The target is a PH domain-containing protein from Desulfocapsaceae: MKIFIGITQNQEEIQRLLTYQGGTKDSLTELGPFLSQEDALLWLNHLKEKIRNLEELSSMENTSKDGGWYGFTFEQI

The starting nanobody, numbered sequentially along its chain, is: QVQLQESGGGLVQAGGSLRLSCAASGRVFSIFPLGWYRQAPGKERELVATISIGGSTNYADSVRGRFTIARDNAKNTVYLQMNSLNPEDTAVYYCNADLGIISPRIPFDYWGQGTQVTVSS

Here is the predicted structure of the unmutated complex.
């Protein structure tokens, strides 16, 4: 079982990543918006330190200074 | 590492009030939904109240209208204001920081050690 984790400013990207990686919809967790990108990265790095076998997915989209940041996880069985 | 510490419990007469506090170490407090749970002797731990990152709250039916959850991110603290207490509210109250359910098989959150609330007749 693989568990994917990431942050993005575009919640619609989460659905594309879920589909591309063959993730299960029932396993999807979304969190946010965080107060800042720094908070989103803190969340991401904290979970990566605590949970083995997380695979990070990078956002493929450009960043915006004013956009909100969201975190997500999902699993591939 | 996140450590949660509850305080403010004690003995109170029925109809009284208490305010519980839960302090968190570190900078991670603002990035998690927070909650209060309770466990009475011989019973399972049950949800009391939650508050999201954005401040949305939810309450168990048994406490709605009597209890209020609030968060203060500047002080890394979550509060539970408990009013109109009755003996059925007697329990150990636990603070929780919910890291999210990463998998149905791997829930991951932080818990405090608990604070006793006793409501006498």
């Amino acid at each position: 079982m693989k568990i994917f984790i990431g942050i993005t400013q575009n919640q619609e990207e989460i659905q594309r990543l879920l589909t591309y990686q063959g993730g299960t919809k029932d396993s999807l967790t979304e969190l946010g918006p965080f107060l800042s990108q720094e908070d989103a990265l803190l969340w991401l790095n904290h979970l990566k330190e605590k949970i083995r076998n997380l695979e990070e997915l990078s956002s493929m989209e450009n960043t915006s200074k004013d956009g909100g940041w969201y975190g997500f996880t999902f699993e591939q069985i | 590492q996140v450590q949660l510490q509850e305080s403010g419990g004690g003995l109170v007469q029925a109809g009284g009030s208490l305010r519980l506090s839960c302090a968190a170490s570190g900078r991670v407090f603002s990035i998690f939904p927070l909650g209060w749970y309770r466990q009475a002797p011989g019973k399972e731990r049950e949800l009391v109240a939650t508050i999201s990152i954005g401040g949305s709250t939810n309450y168990a039916d048994s406490v709605r209208g009597r209890f209020t959850i609030a968060r203060d991110n500047a002080k890394n603290t979550v509060y539970l204001q408990m009013n109109s207490l009755n003996p059925e509210d007697t329990a150990v109250y636990y603070c929780n920081a919910d890291l999210g359910i990463i998998s149905p098989r791997i829930p991951f959150d932080y818990w405090g050690q608990g604070t006793q609330v006793t409501v006498s007749s």

Every structure and binding effect here is a computed prediction, not a measurement.

Problem: Does the mutant with Arg27Lys in CDR1 and Pro104Tyr, Phe108Leu and Tyr110Phe in CDR3 lose affinity for the target?

Solution: Yes, predicted affinity is lost. Neither the starting nanobody nor this mutant can be placed reliably on the target, so contacts cannot explain the loss, and no single change can be blamed. The starting design remains the running best.

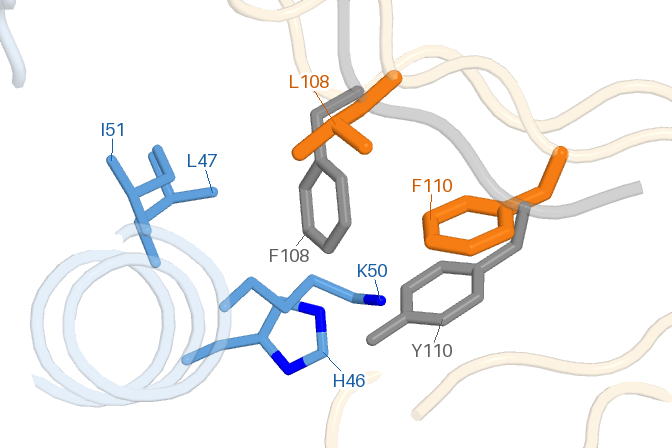
Phe108Leu and Tyr110Phe near target His46, Leu47, Lys50 and Ile51, with old side chains gray, new ones orange and target residues blue. These views use one predicted model apiece and draw its polar contacts as dashes; a bond that most other predictions lack is treated as absent in the text.

Problem: Might the CDR3 mutant with Ile102Val, Ser103Ala, Pro104Asn and Phe108Leu be expected to bind more poorly?

Solution: No; it is expected to bind better, and a credible complex now emerges. Val102 nestles against the target's Leu47, Ile51 and Thr73, while Leu108 also meets Leu47. Ala103 touches target Ile3 and Phe74 and hydrogen-bonds through its backbone to Thr73. Asn104 rests on target Ser27 and hydrogen-bonds to the backbone of Asp26. Nonpolar packing beside directional bonds plausibly anchors the loop, though no change can be credited alone. All four are carried forward.

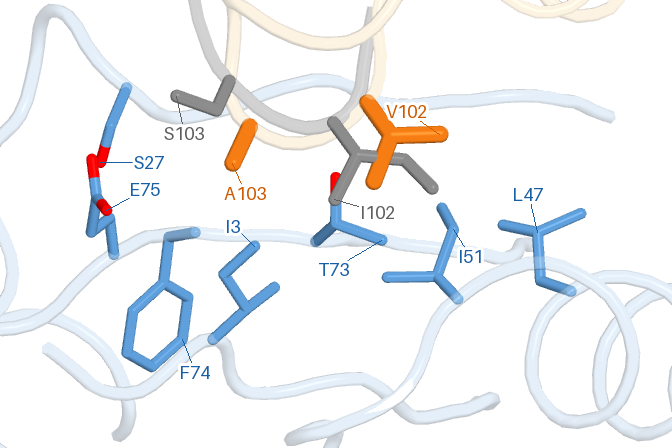
Ile102Val and Ser103Ala with target Ile3, Leu47, Ile51, Thr73 and Phe74.

Problem: Does the CDR1 mutant Pro33Ala retain, exceed or fall short of the binding of the running best?

Solution: It far exceeds it in the prediction. The binder's proline lies against target Leu31, whereas alanine has no lasting contact. Elsewhere, binder Leu99 gains packing against the target helix at Trp43 and His46, plus a hydrogen bond from its backbone to Trp43. Binder Ile53, Ala103 and Ile106 give up packing on target Leu31, Phe74 and Ile51, respectively. The benefit seems indirect: removing the rigid ring may let the loops settle against the helix. Ala33 is kept.

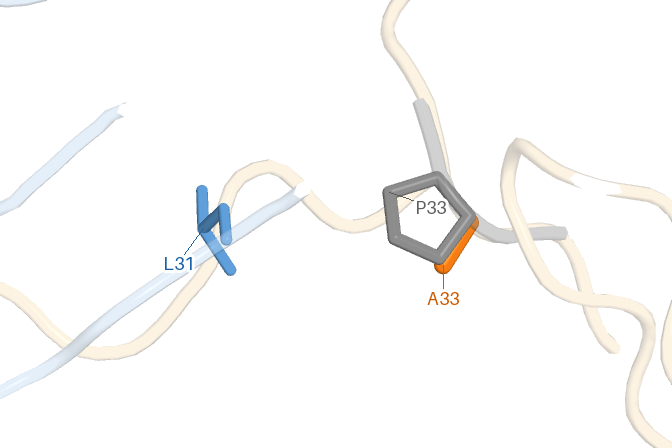
Pro33Ala beside target Leu31.

Problem: What's the verdict on Val102Leu in CDR3?

Solution: Unfavourable, with much weaker predicted binding. Valine fits among target Ile3, Leu47, Ile51 and Thr73; leucine reaches Leu54 but leaves Leu47. Binder Gln1 also loses its hydrogen bond to target Lys50, and binder Val28 and Leu99 lose their packing against target Leu42 and Trp43, respectively. Both side chains are hydrophobic, so the likely trouble is that the longer one shifts the whole binder. Val102 stays.

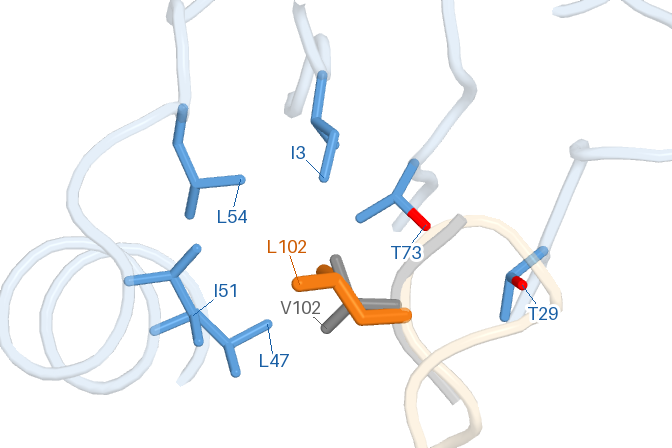
Val102Leu among target Ile3, Leu47, Ile51, Leu54 and Thr73.

Problem: Does Tyr110His, in CDR3, favour or disfavour binding?

Solution: It strongly disfavours predicted binding. Tyrosine hydrogen-bonds to target His46, while histidine finds no stable partner, perhaps because it is too short to span the gap. Binder Leu99 also stops packing against target Trp43 and His46, and binder Leu108 against target Lys50, suggesting that the tyrosine helps hold CDR3 to the helix. Tyr110 stays.

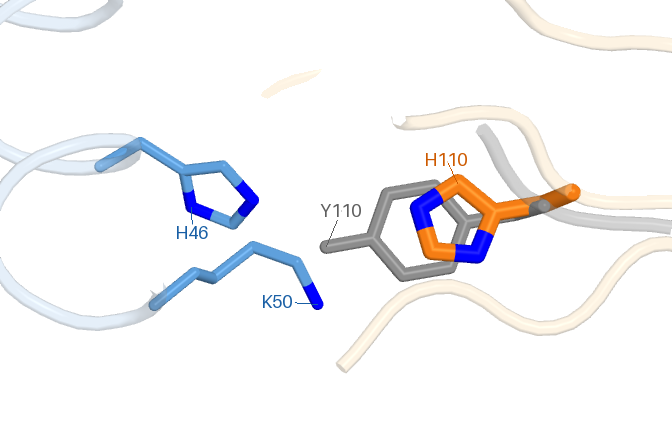
Tyr110His with target His46 and Lys50.

Problem: Is the combination of Ser30Glu, Ile31Ser, Ile101Thr and Tyr110Arg an upgrade over the running best?

Solution: No, it's a large predicted downgrade, with no dependable binding geometry. In the running best, CDR1's Ser30 hydrogen-bonds to target Asp39, and its neighbour Ile31 covers target Asp39, Leu42 and Trp43. In CDR3, the Ile101 backbone bonds to target Thr29, and Tyr110 to target His46. Glutamate could repel Asp39, and serine offers little nonpolar surface, but the four effects cannot be separated. None is kept.

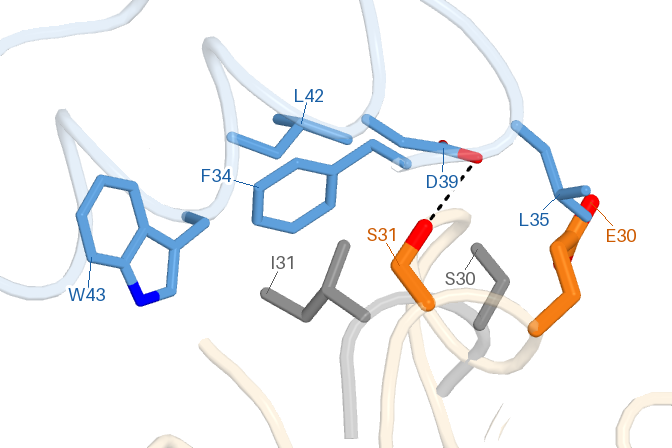
Ile31Ser and Ser30Glu near target Phe34, Asp39, Leu42 and Trp43.

Problem: Does the Val102His mutant lose affinity for the target?

Solution: Yes, predicted affinity drops sharply, and the binder's placement becomes uncertain. Valine's surroundings on the target, Ile3, Leu47, Ile51 and Thr73, are largely nonpolar and probably ill suited to a bulky, polar ring. Since leucine also loses here, size seems to matter apart from polarity. Valine is retained.

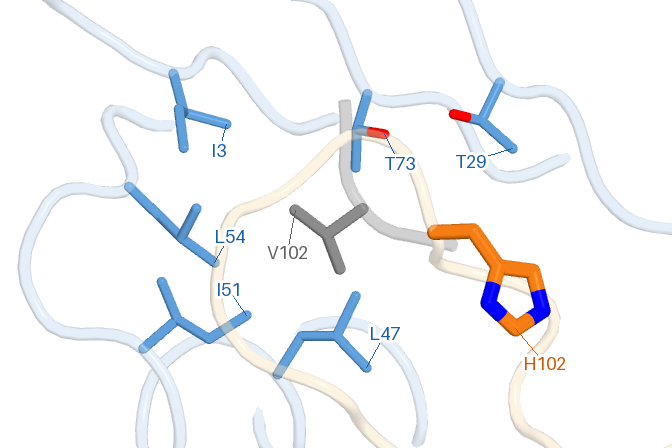
Val102His laid onto the earlier design's pose, among target Ile3, Leu47, Ile51 and Thr73.

Problem: Might the Pro107Arg mutant be expected to bind more poorly?

Solution: No; predicted binding is similar. Neither proline nor arginine makes a persistent target contact from this CDR3 position, which probably explains why so large a difference in size and charge is tolerated. The running best keeps Pro107.

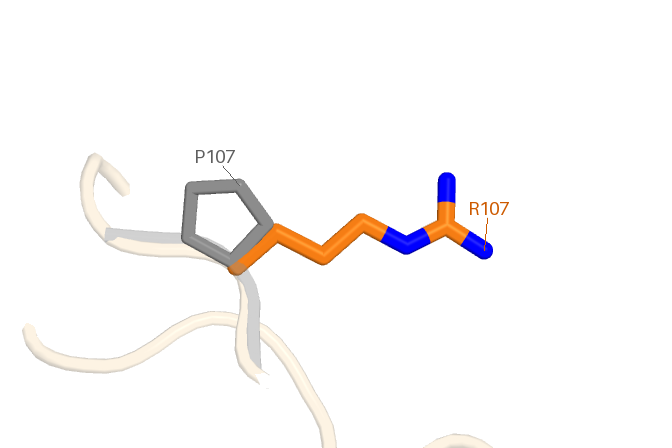
Pro107Arg, with no target residue close enough to be drawn.

Problem: Does the CDR3 mutant Ala103Lys retain, exceed or fall short of the binding of the running best?

Solution: It is predicted to fall far short, and no convincing complex forms. Alanine sits against target Ile3 while its backbone hydrogen-bonds to the target strand at Thr73. So close an approach may leave little room for a long, charged side chain. Ala103 stays.

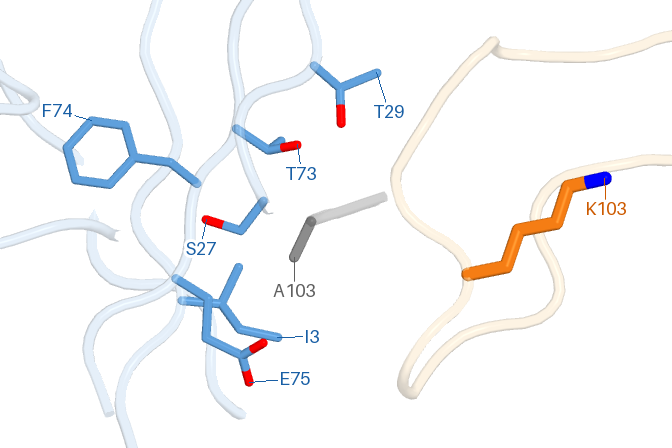
Ala103Lys laid onto the earlier design's pose, near target Ile3, Thr73, Phe74 and Glu75.

Problem: What's the verdict on Ile31Tyr in CDR1?

Solution: Favourable: predicted binding improves. Tyrosine preserves isoleucine's contacts with target Asp39, Leu42 and Trp43, extends to Phe34 and His46, and hydrogen-bonds to His46. Binder Phe32 and Tyr110 also gain packing against that histidine, although binder Val28 eases away from target Leu42. A broad ring with a hydroxyl appears to suit this aromatic, partly polar patch. Tyr31 joins the running best.

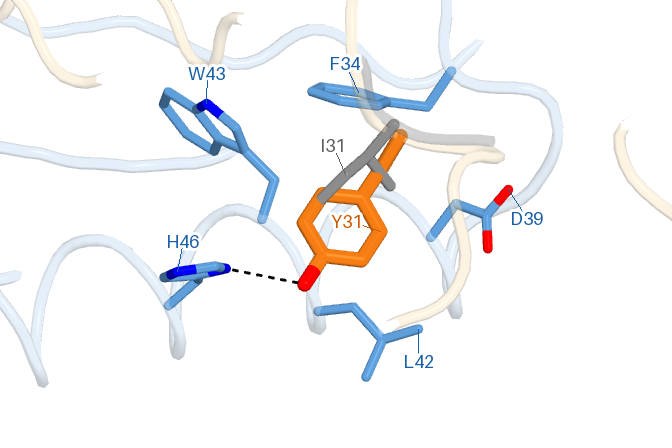
Ile31Tyr against target Phe34, Asp39, Leu42, Trp43 and His46.

Problem: Does Gly100Asp, in CDR3, favour or disfavour binding?

Solution: It heavily disfavours modelled binding, leaving the binder without a clear position. Glycine only grazes target Leu31. Aspartate would bring a charge near that nonpolar residue and might also restrict a backbone shape that glycine permits, but the faint contact cannot settle the cause. Gly100 stays.

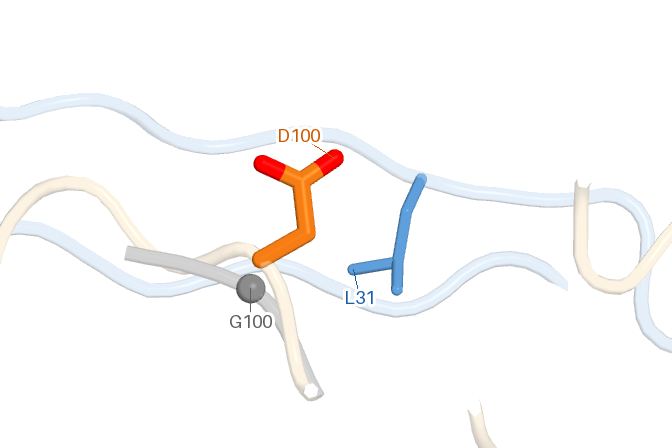
Gly100Asp beside target Leu31.

Problem: Is the mutant with Tyr31Phe, Phe32Trp, Ile53Leu and Tyr110Ser an upgrade over the running best?

Solution: No, it's a steep predicted downgrade, with no trustworthy complex. Binder Tyr31, Phe32 and Tyr110 all gather around target His46 in the running best, while Ile53 of CDR2 touches target Phe34. The mutant removes both tyrosines that hydrogen-bond to His46 and enlarges the remaining ring. That may dismantle the cluster, though each change's share is unknown. All four are dropped.

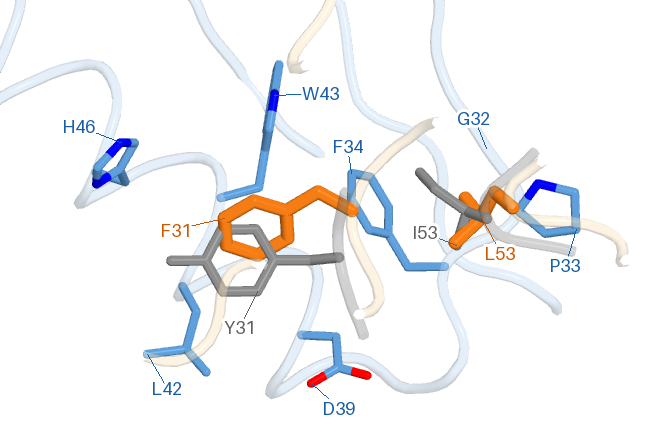
Tyr31Phe and Ile53Leu near target Phe34, Asp39, Leu42, Trp43 and His46.

Problem: Does the CDR1 mutant Val28Met lose affinity for the target?

Solution: Yes, much of the predicted affinity is lost. Valine merely brushes target Leu42, whereas methionine lies against Phe34, Leu42 and Trp43, and binder Tyr31 gains a hydrogen bond to the target backbone at Leu35. However, binder Arg27 abandons its hydrogen bond and packing with target His46 and its salt bridge to Glu49, pairing with Asp39 and touching Leu42 instead. The added contacts apparently fail to repay that rearrangement. Val28 stays.

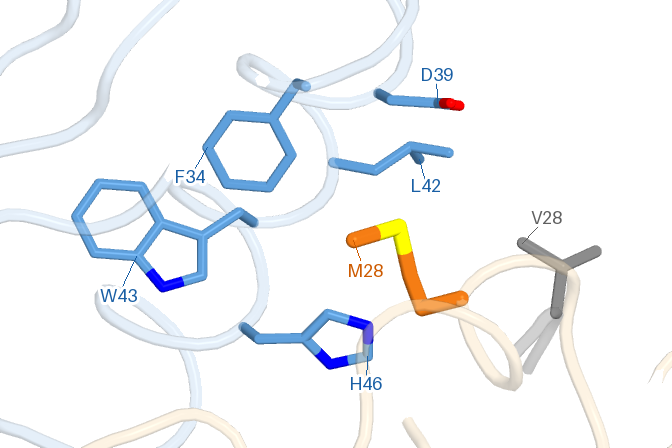
Val28Met with target Phe34, Asp39, Leu42, Trp43 and His46.

Problem: Might the CDR3 mutant Arg105Gly be expected to bind more poorly?

Solution: Yes, far poorer binding is expected, and the binding mode is unresolved. Arginine lies along target Glu75 and forms a salt bridge with it. Glycine can supply neither the surface nor the charge, and may also loosen the loop. Arg105 is retained.

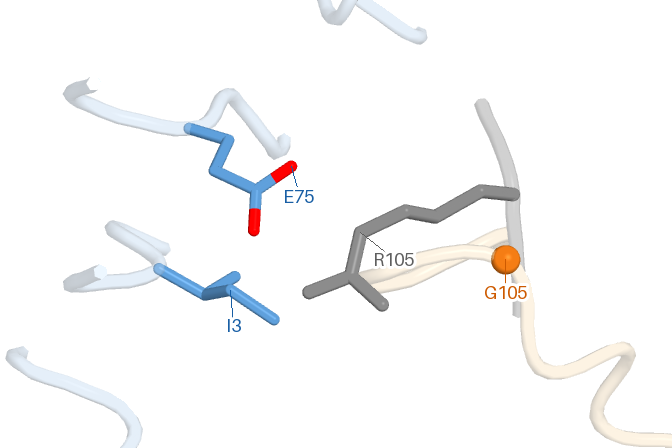
Arg105Gly laid onto the earlier design's pose, with target Ile3 and Glu75.

Problem: Does the mutant with Tyr31Val, Ile101Asn, Val102Trp and Arg105Lys retain, exceed or fall short of the binding of the running best?

Solution: It falls far short in the prediction and cannot be positioned with any assurance. Valine lacks the ring and hydroxyl that binder Tyr31 offers target His46, and tryptophan probably overfills the site by target Leu47 and Ile51. The other changes might disturb the backbone bond to target Thr29 and the salt bridge to Glu75. No one cause is isolated, and nothing is carried forward.

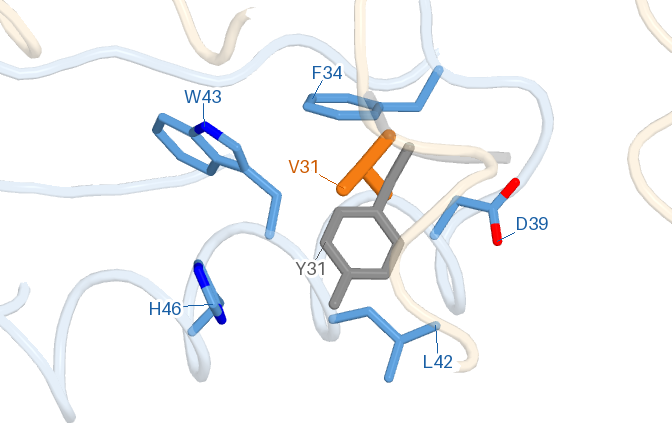
Tyr31Val near target Phe34, Asp39, Leu42, Trp43 and His46.

Problem: What's the verdict on Val28Leu, Leu99Phe, Asn104Met and Arg105Lys together?

Solution: Very unfavourable, with far weaker computed binding and no well-defined complex. Binder Leu99 fits against target Trp43, His46 and Leu47, where phenylalanine may be too bulky. Methionine lacks the amide that links binder Asn104 to the backbone of target Asp26. The milder changes at positions 28 and 105, by target Leu42 and Glu75, could also contribute. The running best is unchanged.

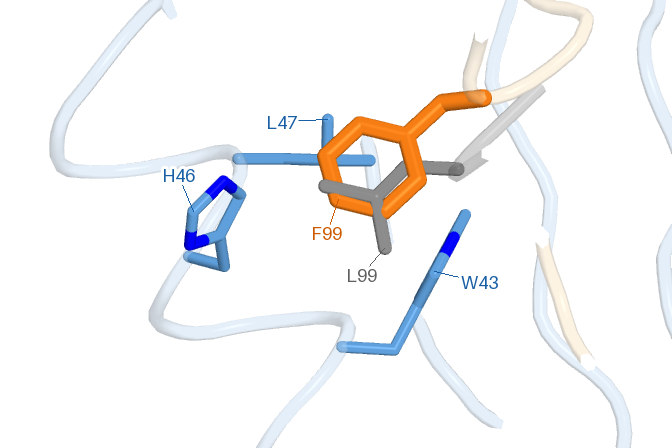
Leu99Phe beside target Trp43, His46 and Leu47.

Problem: Does Ile106Val, in CDR3, favour or disfavour binding?

Solution: It greatly disfavours predicted binding, and the binder no longer docks reliably. Isoleucine makes only glancing contact with target Ile3 and Ile51, so the contacts do not explain why removing one carbon costs so much. Ile106 stays.

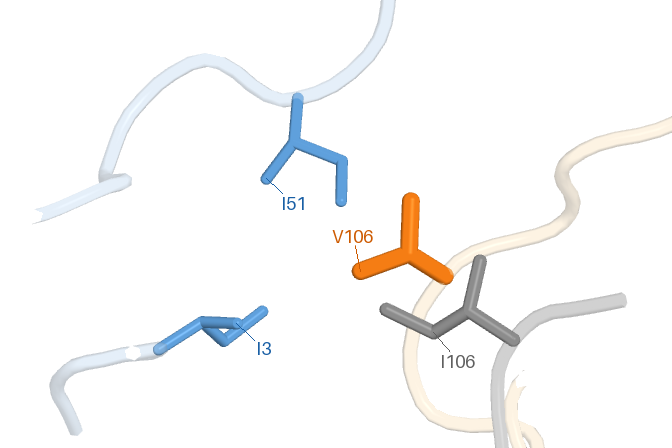
Ile106Val with target Ile3 and Ile51.

The overall best design carries Ile31Tyr, Pro33Ala, Ile102Val, Ser103Ala, Pro104Asn and Phe108Leu: QVQLQESGGGLVQAGGSLRLSCAASGRVFSYFALGWYRQAPGKERELVATISIGGSTNYADSVRGRFTIARDNAKNTVYLQMNSLNPEDTAVYYCNADLGIVANRIPLDYWGQGTQVTVSS

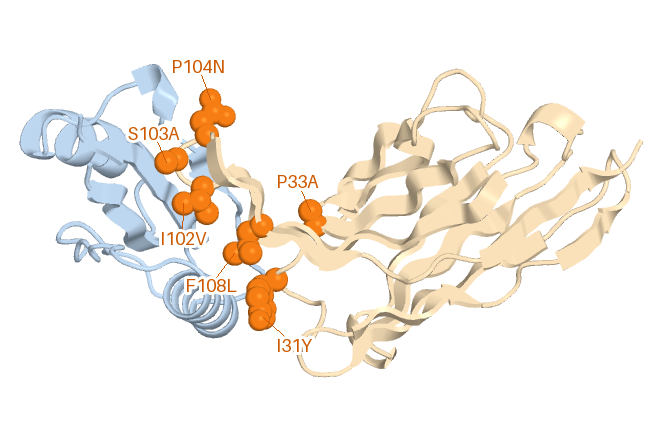
The whole final complex, with the target pale blue, the binder pale orange and side chains that differ from the start as orange spheres.

This design is predicted to bind far better than the start, with moderate confidence in its interface. Along the target helix, the predictions favour surrounding His46 with binder Tyr31, Phe32, Tyr110 and Arg27, which combine packing with hydrogen bonds, and setting binder Leu99 and Leu108 against target Leu47. Polar links join binder Ser30, Arg27 and Gln1 to target Asp39, Glu49 and Lys50, respectively.

Near target Ile3 and Thr73, they favour compact nonpolar side chains, valine at binder position 102 and alanine at 103. These are supported by backbone hydrogen bonds from Ile101, Ala103 and Asn104, and by Arg105 opposite target Glu75. Alanine is preferred to proline at binder position 33, while 107 tolerates arginine. The predictions argue against enlarging binder Val28, Gly100, Val102 or Ala103, and against shortening Arg105, Ile106 or Tyr110, even where the existing contact looks slight.